# A helical minibinder against a YdbS-like PH domain

The site on the YdbS-like PH domain-containing protein from Eubacteriales posed a mixed chemical problem. Its strands offered small hydroxyl groups and scattered charges, while the neighbouring loops carried leucine, isoleucine and phenylalanine alongside more charges. A binder had to cover greasy surface without leaving buried polar groups unpaired.

Target sequence: MIYTEKKRTKLFGLPLTFTSYTISDEKITITSGFLNITVDDAYMYKVQDVKLTKSFWERFYGLGSLTCYTGDTTHPELRILHIKKASEIKEFLLTASEEARRKRRALHTMEI

Starting binder, 74 residues: QLLLIILIIQHIAEIINTEIIAGILEARYAAEAEGLGEEEREERRRQIRQIRRNAEETIEEHRRIIEALIKLLQ

Predicted starting complex, target first:
Amino acid sequence: MIYTEKKRTKLFGLPLTFTSYTISDEKITITSGFLNITVDDAYMYKVQDVKLTKSFWERFYGLGSLTCYTGDTTHPELRILHIKKASEIKEFLLTASEEARRKRRALHTMEI
Amino acid sequence: QLLLIILIIQHIAEIINTEIIAGILEARYAAEAEGLGEEEREERRRQIRQIRRNAEETIEEHRRIIEALIKLLQ
């Protein structure tokens, strides 16, 4: 299962940013830029907690924002801003991160 | 008038960007399938198809907005 959502603007919730989020069982990929494109990955097993926020303008356009808290000292939080389906994606993130951590622990145990 | 034209151009740029990013992601998922068993290669192919479908949906949204903006120019 892969979610793809664009970061939307306050201008009527239009998808007018060059930032998109691709969320799979294994990782969250943030792609940004138009001429200089950056692709950043955050592995699902590193996601420890997810916070959903909906401002007034976000609720009006059916949008929400997610904050994923990681254990990474350089990037302690990952923000997924102004997306549609934020509630559904929050639930997916919580489930997928738990499964990813469970699988990582299982692999570590087998090696020992 | 000028604002509408700028918005149309921005949406066209978003379509182009969406195609470029879809291509990058498809290539990355295809590369990840190298050296994997057939079951995992099939999962990567399903993921690539989903990436393409998601890109097509995004492009269609932009296309519809462009059409509406063009009507406002008339």

All structures and binding effects described here were computed, and none was measured. Each candidate was made from the template, meaning the best design up to that point, and every replacement was in the binder.

## Charged partners around the site

The first candidate put lysine in place of Arg44, with a neutral predicted effect. Either side chain formed a salt bridge with target Glu26, suggesting that the two positive groups were interchangeable here. The template kept arginine.

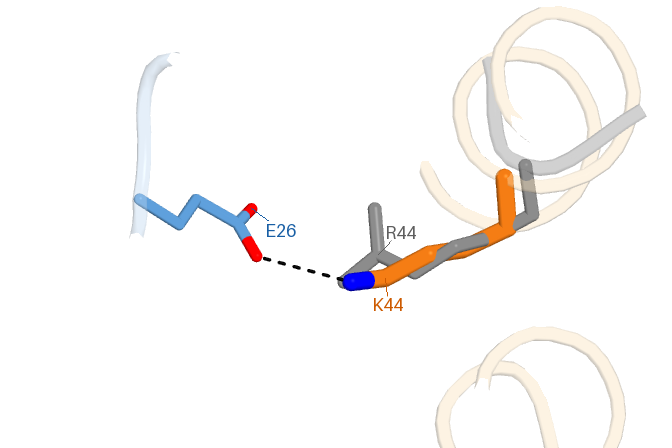
Lysine in place of Arg44 beside target Glu26, with the old side chain gray, the new one orange and the target blue. These views use one predicted model apiece and draw its polar contacts as dashes; the text goes by what most predictions agree on, which may be fewer bonds.

Asparagine in place of Glu14 had a positive predicted effect. Glutamate had formed a salt bridge with target Lys6 and a hydrogen bond to the backbone of target Thr17. Asparagine hydrogen-bonded to Lys6 and the target's Leu16 backbone, still touching target Leu16 and Phe18, while binder Thr18 lost its bond to Lys6. A short, neutral amide may have been easier to bury beside these hydrophobic residues. Asn14 entered the template.

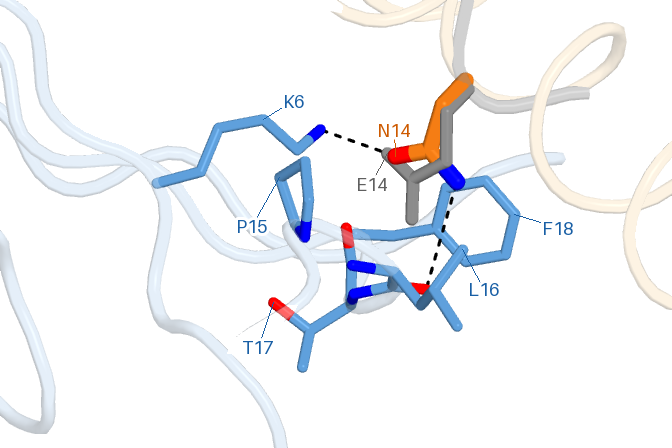
Asparagine in place of Glu14, with target Lys6, Leu16, Thr17 and Phe18.

With valine in place of Glu61, the predicted effect was negative. Glutamate had paired with target Arg8 and rested against target Pro15, whereas valine found no lasting partner. Binder Ile21 also lost contact with target Ile37. The missing charge pair was a likely cause, and Glu61 stayed.

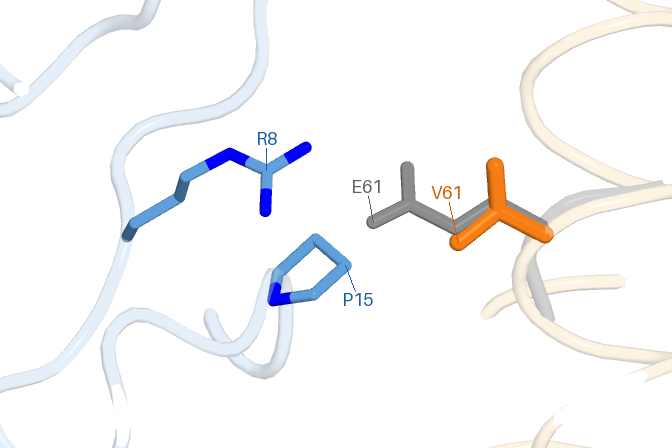
Valine in place of Glu61, near target Arg8 and Pro15.

## The target's loops and adjoining strands

Methionine in place of Ala13, together with valine in place of Ile21, was neutral in predicted effect. Methionine added target Phe34 to alanine's contact with target Phe18, while valine kept target Thr31 but lost target Ile37. Binder Ile20 picked up Ile37, and binder Ile16 left Phe34. Hydrophobic contact seemed merely redistributed, and neither replacement was kept.

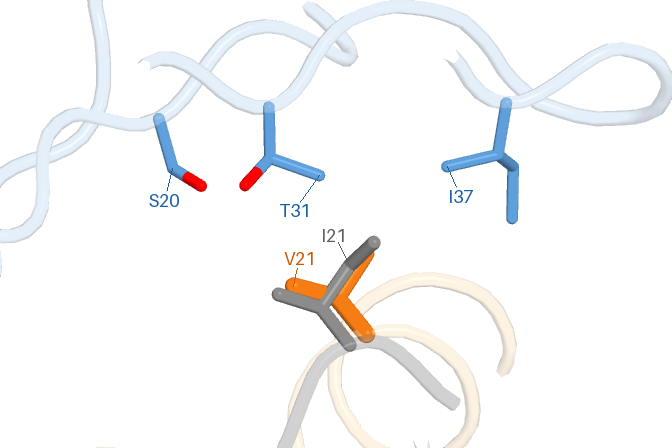
Valine in place of Ile21, with target Ser20, Thr31 and Ile37.

Asparagine in place of His11 produced a large positive predicted effect. Histidine had lain against target Leu16, which asparagine only grazed. Elsewhere, binder Leu7 met target Leu11, and binder Ile65 met target Leu14. Removing the ring may have let the helices settle against this leucine-rich loop. This candidate became the template.

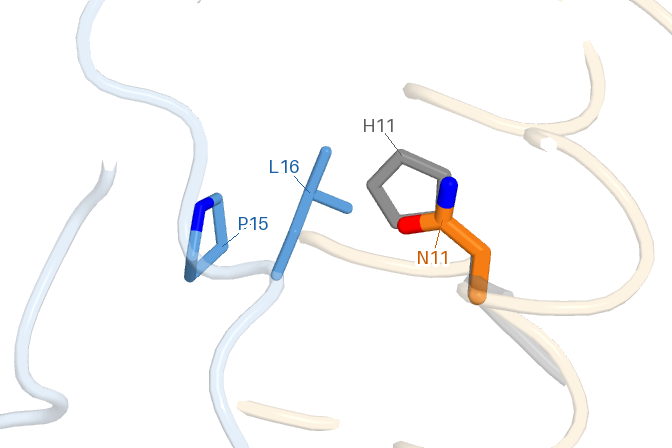
Asparagine in place of His11, beside target Pro15 and Leu16.

The next candidate carried isoleucine in place of Gln10 and arginine in place of Gln47, and its predicted effect was positive. Isoleucine still touched target Leu16 but gave up glutamine's bond to that backbone and its contact with target Phe18. Arginine stayed against target Ile2 and added salt bridges to target Asp25 and Glu26.

Meanwhile, binder Arg44 lost target Glu26, binder Asn14 lost its bond to the target's Leu16 backbone, and binder Ile21 left target Ile37. Pairing with the acidic loop plausibly outweighed these losses, although neither replacement was tested alone. Both were carried forward.

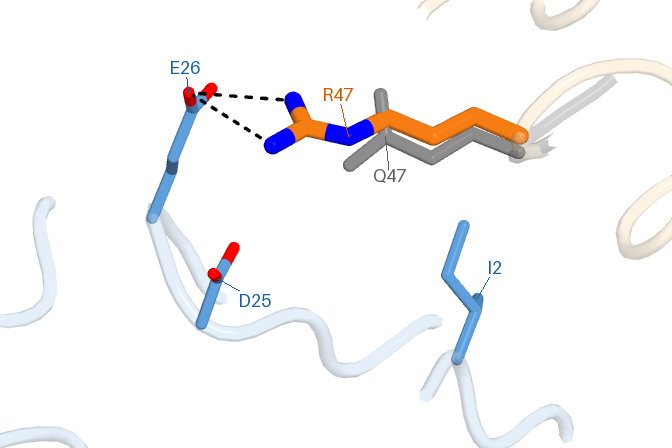
Arginine in place of Gln47, with target Ile2, Asp25 and Glu26.

Isoleucine in place of Ala13 with tyrosine in place of Asn14 gave a strongly negative predicted effect. Alanine had fitted against target Phe18 and Phe34, and asparagine had bonded to target Lys6. The new complex could not be modelled reliably, so crowding was only a guess and neither replacement could be singled out. Both were discarded.

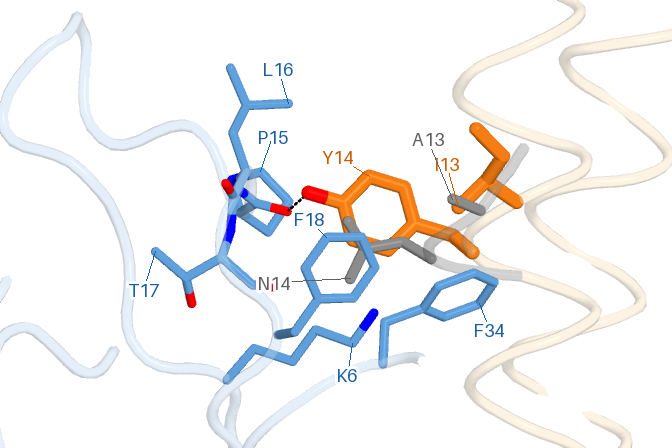
Isoleucine in place of Ala13 and tyrosine in place of Asn14, with target Lys6, Leu16, Phe18 and Phe34.

For tyrosine in place of both Asn17 and Ile51, the predicted effect was strongly negative. Tyr17 retained target Phe18 and Phe34 but exchanged a hydrogen bond to the target's Gly33 backbone for bonds to target Thr31 and the Phe18 backbone. Position 51 switched from target Ile2 to target Thr22, which binder Leu25 no longer touched. The rings may have disturbed the fit despite the added hydrogen bonds, and the template stood.

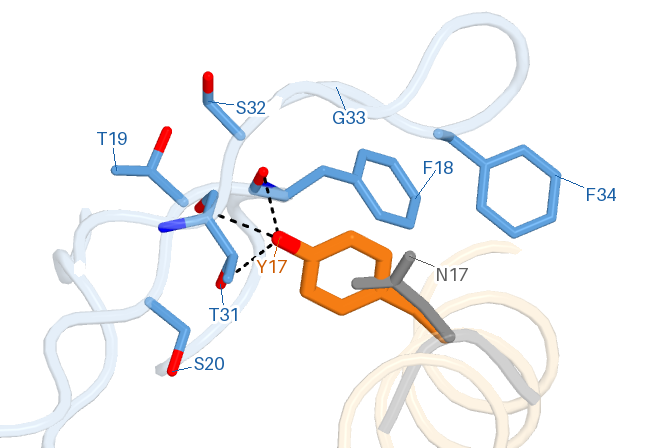
Tyrosine in place of Asn17, with target Phe18, Thr31, Gly33 and Phe34.

Leucine in place of Ile10 had a neutral predicted effect. Contact shifted from target Leu16 to target Phe18, apparently an even hydrophobic trade. Ile10 remained.

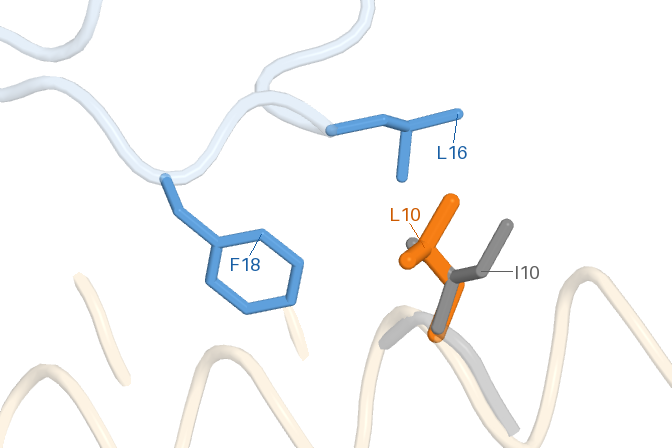
Leucine in place of Ile10, near target Leu16 and Phe18.

## The target's amino terminus and phenylalanine patch

Methionine in place of Asn54 brought a large negative predicted effect. Asparagine had hydrogen-bonded to the target's Ile2 backbone and to target Thr4. Methionine lay across target Ile2, Tyr3 and Thr4 but made neither bond, probably covering polar groups without satisfying them. It was not adopted.

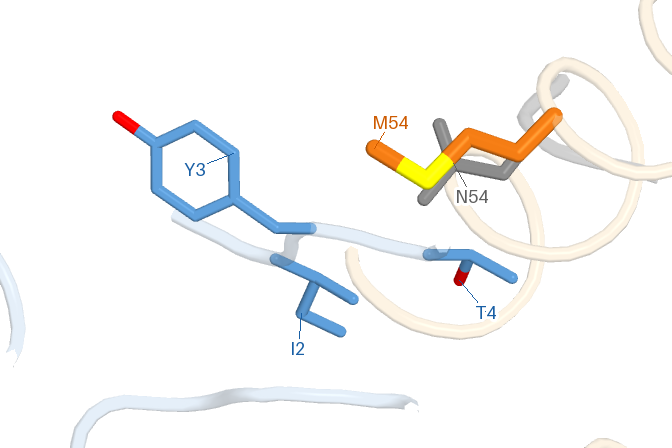
Methionine in place of Asn54, with target Ile2, Tyr3 and Thr4.

Tried alone, methionine in place of Ala13 was neutral in predicted effect. It touched target Phe18 and Phe34, as alanine already did in this template, so alanine stayed.

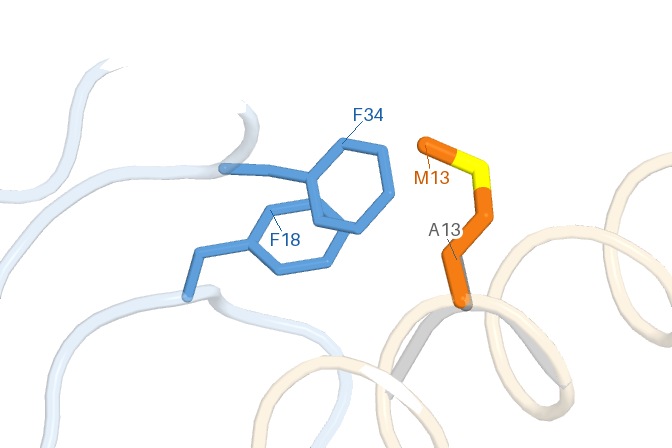
Methionine in place of Ala13, beside target Phe18 and Phe34.

With arginine in place of Asn54, the predicted effect was negative. Arginine preserved the bond to the target's Ile2 backbone and still touched target Thr4, but no longer hydrogen-bonded to it. The milder penalty than methionine's fitted the idea that both bonds mattered. Asn54 was retained.

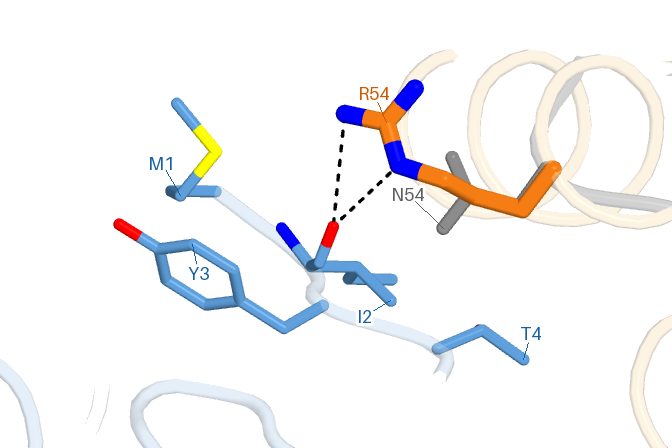
Arginine in place of Asn54, with target Met1 through Thr4.

Glutamate in place of Gln50 gave a neutral predicted effect. It kept contact with target Ile2, bonded to that residue's backbone and reached target Met1. These contacts did not explain the lack of gain, and the template was unchanged.

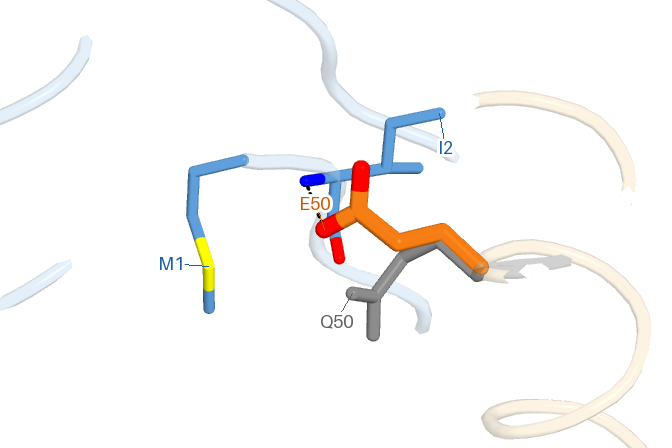
Glutamate in place of Gln50, near target Met1 and Ile2.

## The strand face and its margins

Aspartate in place of Asn14, combined with alanine in place of Arg28, had a strongly negative predicted effect. Asparagine had engaged target Lys6 and Phe18, while arginine had paired with target Asp41 despite lying near the positive target Lys27. No dependable arrangement emerged for this candidate. Burying a charge, removing a salt bridge or both could have been responsible, and neither replacement was kept.

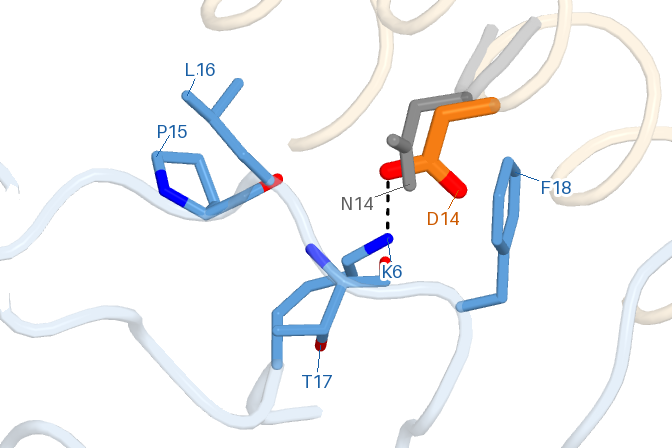
Aspartate in place of Asn14, with target Lys6, Leu16 and Phe18.

Tyrosine in place of Leu25 was negative in predicted effect. Leucine had rested on target Thr22, and tyrosine kept that contact while adding a hydrogen bond to it and reaching target Thr29. The ring was perhaps too bulky against the strands, though the contacts alone did not show why. Leucine stayed.

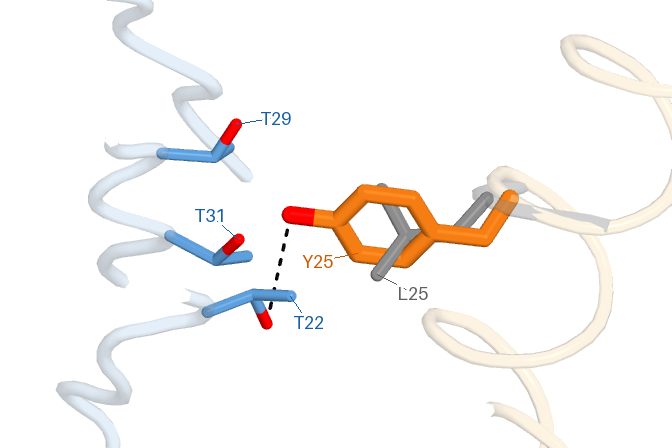
Tyrosine in place of Leu25, with target Thr22, Thr29 and Thr31.

Another candidate joined methionine in place of Ala13 with lysine in place of Glu57, for a neutral predicted effect. Methionine again matched alanine's contacts with target Phe18 and Phe34, and neither residue at position 57 engaged the target consistently. The template held.

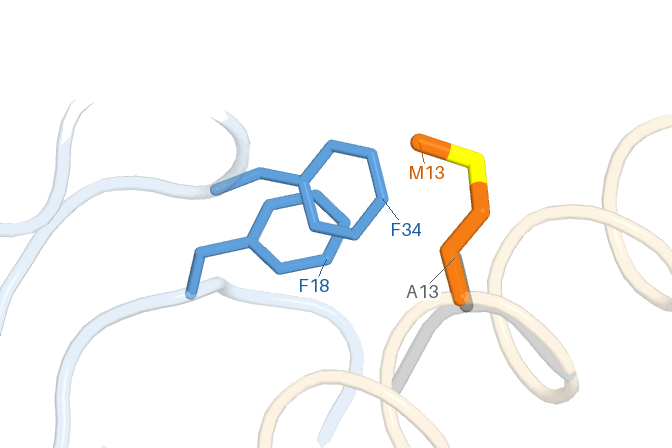
Methionine in place of Ala13, with target Phe18 and Phe34.

When aspartate stood in place of Leu25, the predicted effect was strongly negative. It scarcely reached target Thr22, which leucine had covered. Binder Arg44 regained its salt bridge to target Glu26, and binder Arg47 added contact there, but this apparently could not offset swapping nonpolar cover for a short, charged group. Leu25 remained.

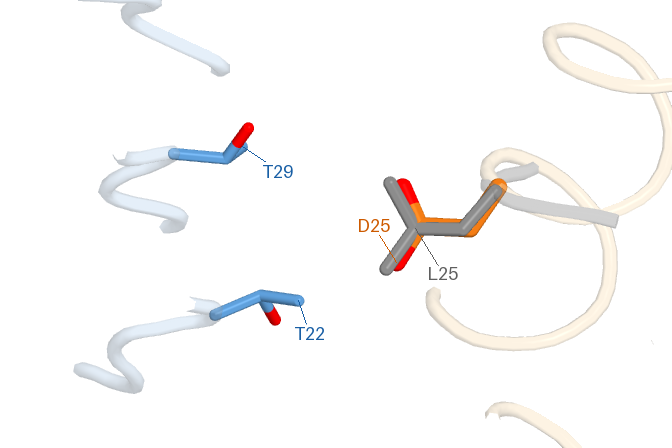
Aspartate in place of Leu25, near target Thr22 and Thr29.

Glutamate in place of both Tyr29 and Gln50 yielded a neutral predicted effect. Position 29 lost target Ile2 and brought a like charge near target Glu26. Glu50 again added target Met1 and a bond to the Ile2 backbone, and binder Arg44 paired with Glu26. The changes may have been small or offsetting, and neither was adopted.

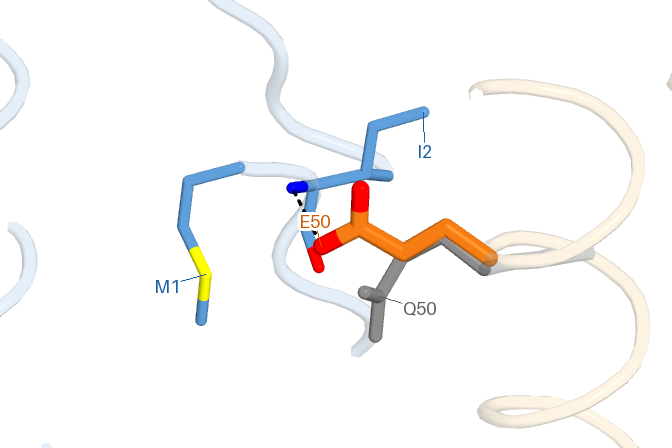
Glutamate in place of Gln50, beside target Met1 and Ile2.

## The whole interface

The best design carried Ile10, Asn11, Asn14 and Arg47. Its predicted binding was far better than that of the starting binder, and its interface was modelled with confidence.

Final sequence: QLLLIILIIINIANIINTEIIAGILEARYAAEAEGLGEEEREERRRRIRQIRRNAEETIEEHRRIIEALIKLLQ

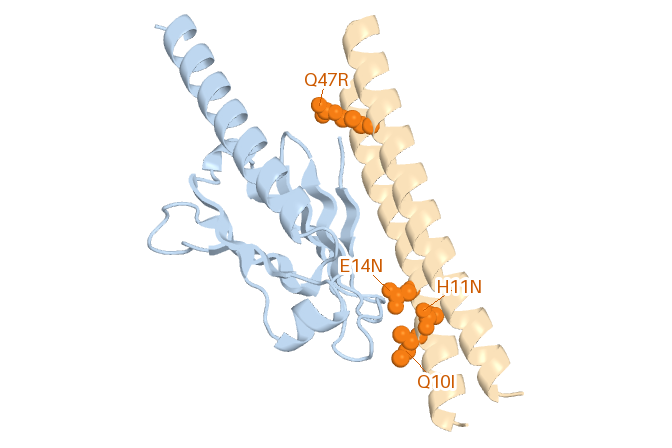
The final complex, with the target pale blue, the binder pale orange and side chains that differ from the start as orange spheres.

Along the binder's first helix, the predictions favored compact, neutral side chains beside the target's Leu16 loop: asparagine at position 11, and at position 14 to bond with target Lys6. Binder Ala13, Ile16 and Asn17 covered the target's Phe18 and Phe34 patch, with methionine tolerated at position 13 and either isoleucine or leucine at position 10. Leucine suited position 25 over target Thr22, and binder Arg28 paired with target Asp41, though its contribution was never isolated.

Along the second helix, they favored asparagine at position 54 to bond with target Ile2 and Thr4, and glutamate at position 61 opposite target Arg8. Arginine at position 47, facing target Asp25 and Glu26, was favored in combination with binder Ile10.

The predictions argued against tyrosine or aspartate at position 25, and against sacrificing the polar pairings at positions 54 and 61. Tyrosine at 14, 17 or 51 and aspartate at 14 were suspect, though seen only in combinations. Overall, they favored side chains matched in size and polarity to the target surface over those that simply touched more of it.